An antibody Fv against a carrier domain-containing protein

The target is a carrier domain-containing protein from Pseudomonadota, and the sequence used here may represent a single domain of it. Its binding site combines helical surfaces with an adjoining loop.

Target sequence: MPHLEAVKHILSTTLGLGRQALDAETPLLGSIPELDSMAVVNVITALEGHFGIAVADDEIHARHFSTVATLAEFVREKLR

Starting antibody Fv: VH: QITLKESGPTLVKPTQTLTLTCTVSGFSLTSNNVHWIRQPPGKALEWLGVILRSGKKFYNAAFMSRLTITKDNSKNQVVLTMNNMDPVDTATYYCARSLPGEPYFDYWGQGTLVTVSS VL: DIQMTQSPSSLSASVGDRVTITCKASQDIFINVAWYQQKPGKAPKLLIYDASNRATGVPDRFSGSGYGTDFTFTISSLQPEDIATYFCQQTTKLPRTFGQGTKLEIK

Here is the predicted structure of the unmutated complex.
Amino acid sequence: MPHLEAVKHILSTTLGLGRQALDAETPLLGSIPELDSMAVVNVITALEGHFGIAVADDEIHARHFSTVATLAEFVREKLR
Amino acid sequence: QITLKESGPTLVKPTQTLTLTCTVSGFSLTSNNVHWIRQPPGKALEWLGVILRSGKKFYNAAFMSRLTITKDNSKNQVVLTMNNMDPVDTATYYCARSLPGEPYFDYWGQGTLVTVSS
Amino acid sequence: DIQMTQSPSSLSASVGDRVTITCKASQDIFINVAWYQQKPGKAPKLLIYDASNRATGVPDRFSGSGYGTDFTFTISSLQPEDIATYFCQQTTKLPRTFGQGTKLEIK
């Protein structure tokens, strides 16, 4: 999975989690209490800054935050 | 072959507006991000801002009140405008490319020294 | 902003020596560091990205390593053409920030 480790790092630093707390299949939205609505905005901002991509409000949906892997796949698609 | 070249005035008076143009060749502005970075004499590099392939811009907060970056994809030009220049803004100004997803600068222009003095 | 603190500020070494330069980030940046060579009066040239990957055409005497906050750049056998200033850059966040540089001289 491209970008998986970078996305894990962004998630763990933004949410204040240890790196070992996250794997590709780790459920995110609705499963991690630290991932509230403000944290989602902060994660998106961190992704934009790191990867040099633009994420419009209408491009990101709850399904992209299902697992670490689905978020990494969203990044891969934006880099196309 | 990929190139970037900065052009514009080399001497600016305090309070004037600096306008620099980065002309690119060998890659498309619709597929690449272009950054502006400066280096004051004998000092560390300072990142000023970026215009993404999409046209979205990010600015260094330290400069964003005075800084505008624009581009014309068809002319292969990226333009830096910096208002209210001061002698401390004397620096070599570079434009540099990054690919989306690769947040480092693989190609740089030669740079242009801009001196701000009375 | 993420600060990059580089050491040493200057270094003098002989041809053939192993040279090591370090960067410390003010917060965890994973592997998100690049290293550049800048010769006097010239634009920087990318040498290393993502802590340890050499850019295309960069000789294998240049290497990098590190994770988290502590990063190392190494020239395994110094050559006369390696006289330059070397600096690191963090690639985690905007604004991009750079180390203050290490001037490398041949004695």

Binder residues carry the prefix H: for the heavy chain or L: for the light chain, and target residues have no prefix. Numbering runs sequentially along each chain and follows no antibody scheme. All structures and effects on binding described here are computed predictions, not laboratory measurements.

In the starting model, the heavy chain meets the loop from Gly52 to Ala54, along with Glu48, Phe51 and Lys78. The light chain meets Gly49 and His50 and extends to Glu5, His9 and Arg19. Each trial makes one substitution in the reference, meaning the best design so far, and is judged against it.

The first trial changes H:proline 103 to leucine, and predicted binding is greatly impaired. The proline only grazes His50, yet with leucine the complex has no reliable pose. So light a contact does not explain the loss, although the proline ring may help by restricting the shape of the third heavy-chain loop.

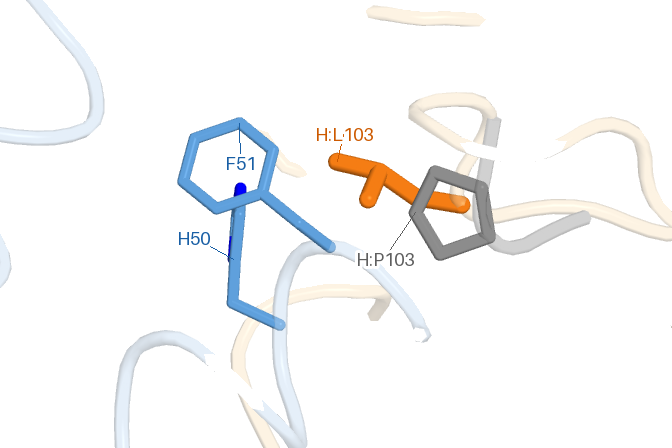
H:proline 103 to leucine, with the old side chain in gray, the new one in orange, and target residues His50 and Phe51 in blue. These views use one predicted model apiece and draw its polar contacts as dashes; a bond that most other predictions lack is treated as absent in the text.

For H:glycine 101 to tryptophan, the computed verdict is a much poorer binder. The glycine forms a backbone-to-backbone hydrogen bond with Phe51, whereas the variant cannot be placed on the target with confidence. Such a close approach of two main chains probably leaves little room for an indole ring.

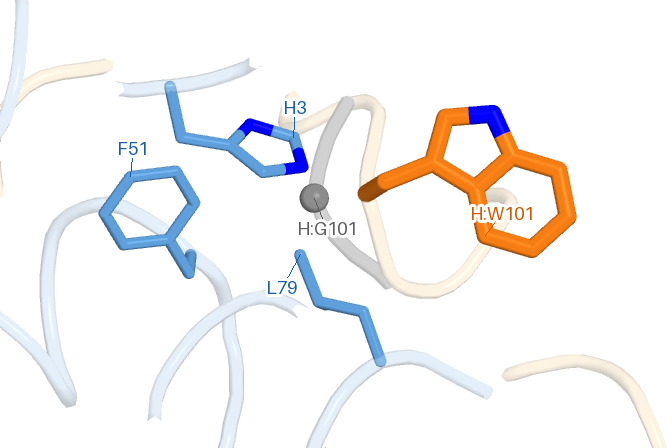
H:glycine 101 to tryptophan, beside target residues His3, Phe51 and Leu79.

Changing H:leucine 52 to asparagine should make binding far weaker. The leucine, in the second heavy-chain loop, rests against Gly52, Ile53 and Ala54, and no dependable arrangement emerges once it is replaced. Asparagine is also branched, but its flat, polar amide presumably cannot reproduce the fit of leucine.

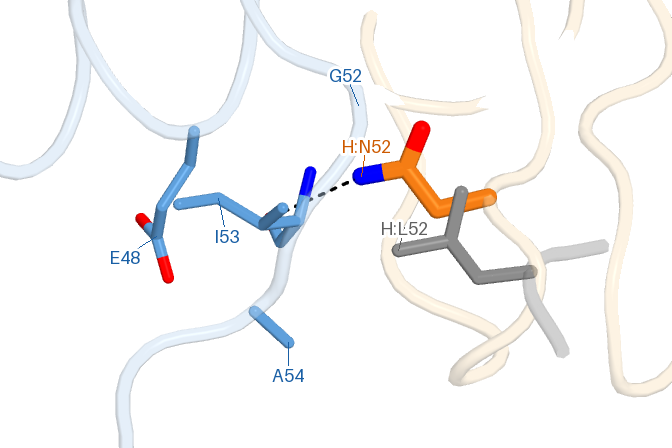
H:leucine 52 to asparagine, with target residues Glu48, Gly52, Ile53 and Ala54.

The next trial changes H:leucine 52 to serine, and a large loss of binding is predicted. Packing along the target loop again gives way to an uncertain pose. Serine is polar and short, and probably leaves bare much of the surface that leucine covers.

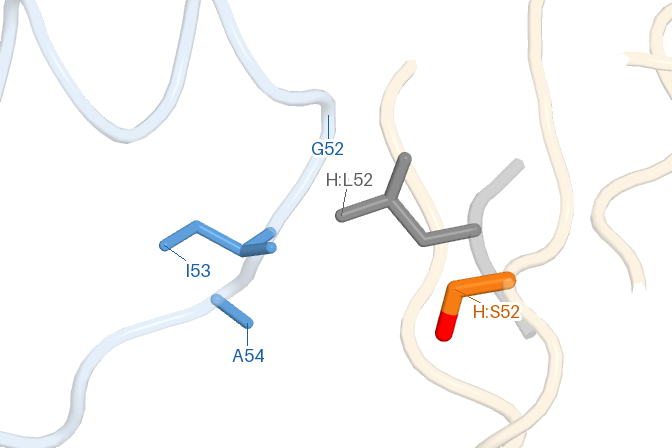
H:leucine 52 to serine, beside target residues Gly52, Ile53 and Ala54.

The L:aspartate 28 to asparagine variant is modelled as a much weaker binder. The aspartate, in the first light-chain loop, hydrogen-bonds to His9, while the variant has no trustworthy placement. Because asparagine keeps nearly the same shape and can still form hydrogen bonds, the result suggests that the negative charge matters.

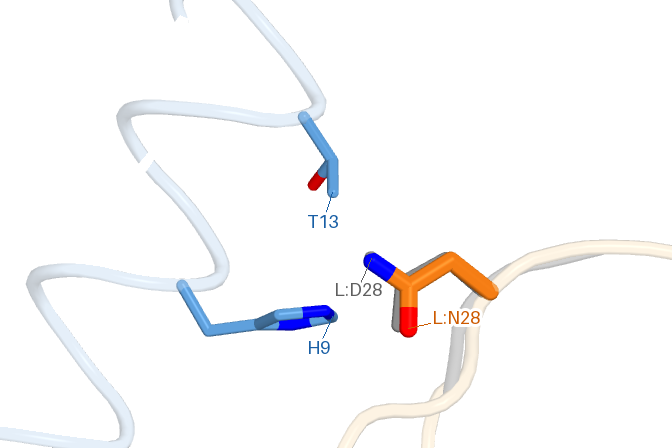
L:aspartate 28 to asparagine, overlaid on the reference pose with target residues His9 and Thr13.

Converting L:asparagine 32 to glycine is expected to weaken binding sharply. The asparagine makes only marginal contact with His50, and with glycine the binding geometry is unresolved. Removing the side chain may leave a gap or loosen the first light-chain loop, but the contacts do not establish either.

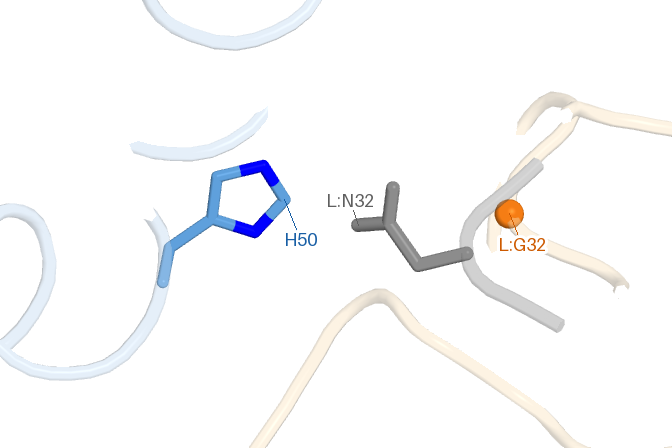
L:asparagine 32 to glycine, next to target residue His50.

The substitution of H:glycine 101 to phenylalanine brings a severe predicted impairment. The reference has its main-chain bond to Phe51, but the variant finds no convincing pose. Phenylalanine is smaller than tryptophan and fares similarly, which supports the inference that aromatic bulk does not fit here.

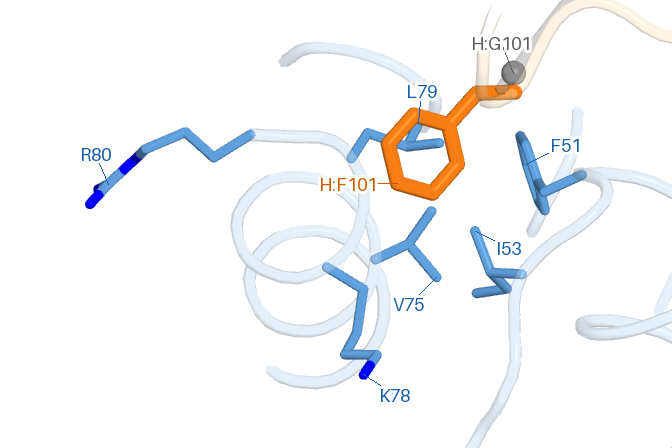
H:glycine 101 to phenylalanine, overlaid on the reference pose with target residues including Phe51, Ile53, Lys78 and Leu79.

For H:proline 100 to tyrosine, the prediction is a greatly impaired binder. The proline brushes Phe51, Gly52 and Leu79, and the tyrosine variant is too uncertainly positioned for contacts to be assigned. Exchanging a compact, rigid residue for a large aromatic one may disturb the neighbouring backbone bond from H:Gly101.

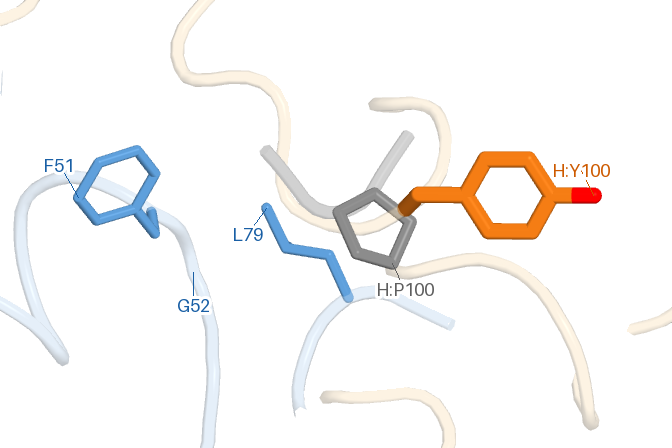
H:proline 100 to tyrosine, overlaid on the reference pose with target residues Phe51, Gly52 and Leu79.

Changing H:leucine 52 to methionine should leave binding much weaker. In place of the packing on Gly52, Ile53 and Ala54, there is no well-defined interface. Methionine is nonpolar, so hydrophobicity alone seems insufficient. Together with asparagine and serine, it points to a need for both the branched shape and the nonpolar surface of leucine.

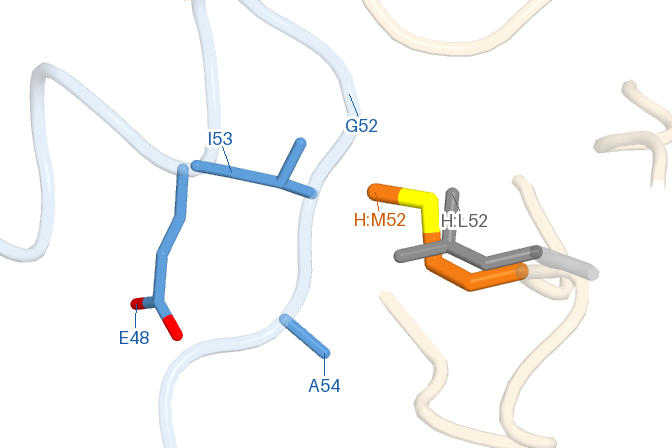
H:leucine 52 to methionine, with target residues Glu48, Gly52, Ile53 and Ala54.

The next substitution is L:aspartate 28 to arginine, and computed binding falls steeply. The aspartate bonds to His9, whereas the arginine variant does not settle into a credible complex. Arginine is longer and reverses the charge, and both replacements at this position are consistent with a preference for a carboxylate.

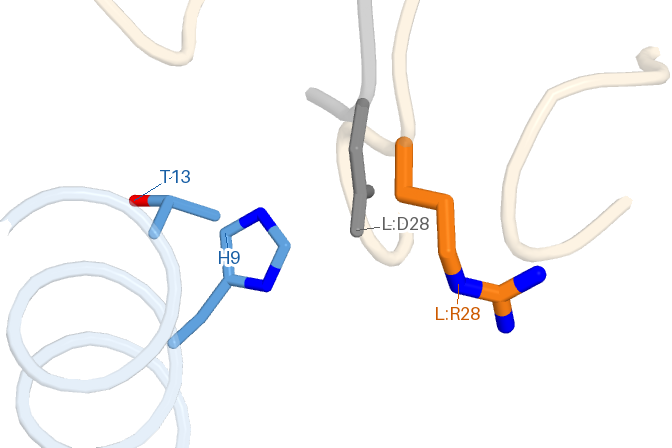
L:aspartate 28 to arginine, beside target residues His9 and Thr13.

The H:asparagine 33 to tyrosine variant is predicted to be a far poorer binder. From the first heavy-chain loop, the asparagine hydrogen-bonds to the backbone of Gly52. With tyrosine the pose is in doubt, plausibly because its hydroxyl lies too far out to replace the short amide and its ring crowds the target loop.

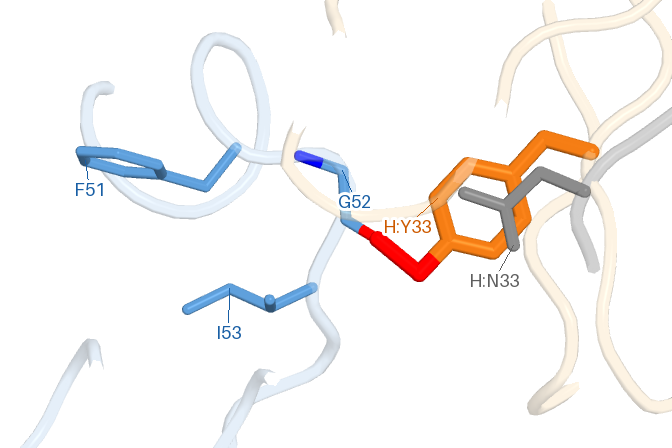
H:asparagine 33 to tyrosine, with target residues Phe51, Gly52 and Ile53.

Changing L:arginine 96 to tyrosine should weaken binding greatly. The arginine reaches from the third light-chain loop to bond with the backbone of Gly49 and His50, and the variant yields no secure pose. A guanidinium group can donate hydrogen bonds to several carbonyls at the end of a helix, a role that a single hydroxyl is unlikely to fill.

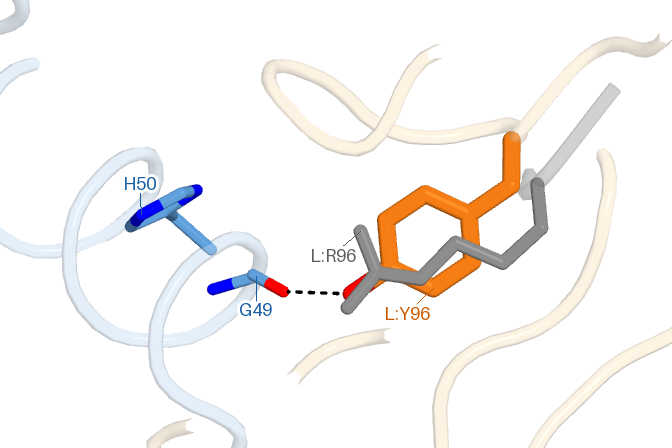
L:arginine 96 to tyrosine, beside target residues Gly49 and His50.

The next trial changes L:threonine 92 to valine, and predicted binding is impaired. The threonine scarcely meets His50, whereas the valine lies against His9 and bonds to His50 through its own backbone. Elsewhere, H:Phe58 gains contact with Glu48, but H:Leu52 loses contact with Ala54. That loss, or the missing hydroxyl, may outweigh the gains, though the contacts do not settle the cause. The starting design remains the reference.

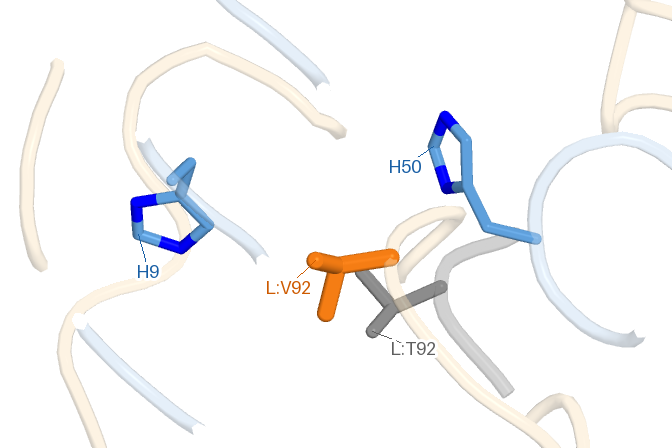
L:threonine 92 to valine, with target residues His9 and His50.

For L:asparagine 32 to phenylalanine, the computed verdict is a greatly improved binder. Where asparagine only skims His50, the phenyl ring packs against Ala6, His9 and His50. It appears to fill a space between two target helices, an interpretation that also fits the poor result with glycine. The substitution is carried forward in a new reference.

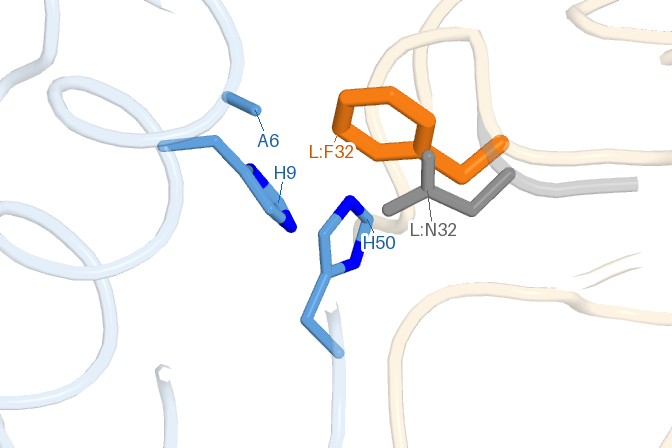
L:asparagine 32 to phenylalanine, with target residues Ala6, His9 and His50.

Changing H:tyrosine 104 to arginine in this reference should make binding tighter. Neither residue holds a steady contact with the target, so the contacts do not explain the gain. An indirect effect on the third heavy-chain loop or on long-range electrostatics is possible. This substitution is also kept.

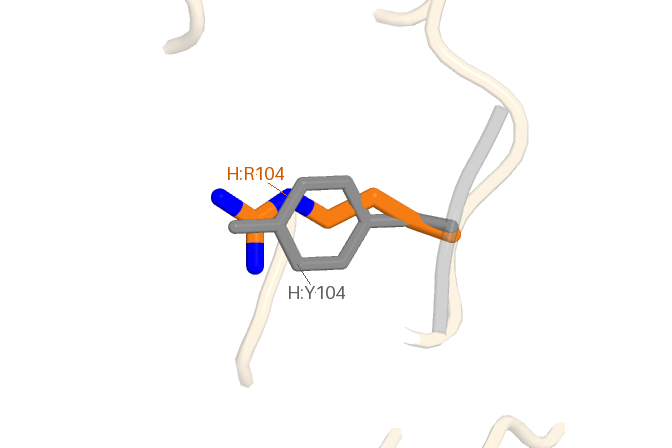
H:tyrosine 104 to arginine, with no target residue near enough to be drawn.

The best design overall combines L:asparagine 32 to phenylalanine with H:tyrosine 104 to arginine, and is predicted to bind far better than the starting Fv.

Final design: VH: QITLKESGPTLVKPTQTLTLTCTVSGFSLTSNNVHWIRQPPGKALEWLGVILRSGKKFYNAAFMSRLTITKDNSKNQVVLTMNNMDPVDTATYYCARSLPGEPRFDYWGQGTLVTVSS VL: DIQMTQSPSSLSASVGDRVTITCKASQDIFIFVAWYQQKPGKAPKLLIYDASNRATGVPDRFSGSGYGTDFTFTISSLQPEDIATYFCQQTTKLPRTFGQGTKLEIK

In its confidently modelled interface, L:Asp28 forms a salt bridge with Arg19 in place of the hydrogen bond to His9, and L:Phe30 lies against Arg19 as well as Glu5 and His9. H:Pro103 now packs against His50, L:Thr92 hydrogen-bonds to the same histidine, and H:Phe58 rests on Glu48.

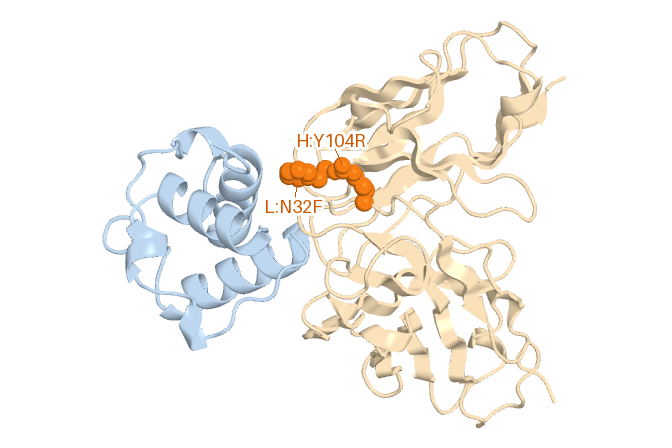
The whole final complex, with the target in pale blue, the binder in pale orange, and the side chains that differ from the start as orange spheres.

Against this target, the predictions favor a binder that recognizes the backbone from Gly49 to Gly52, using arginine at L:96, a short amide at H:33 and glycine at H:101. Around these bonds they favor leucine at H:52 against the target loop, a carboxylate at L:28 near His9 and Arg19, and prolines at H:100 and H:103. The largest predicted gain comes from an aromatic ring at L:32 that spans Ala6, His9 and His50, and arginine at H:104 helps without steady contact. The salt bridge from H:Lys56 to Glu48 and the bond from H:Arg53 to the backbone of Lys78 persist, although no trial tests them. The predictions disfavor aromatic bulk at H:33, H:100, H:101 and L:96, polar or unbranched replacements for H:Leu52, leucine at H:103, loss of the negative charge at L:28, glycine at L:32 and valine at L:92.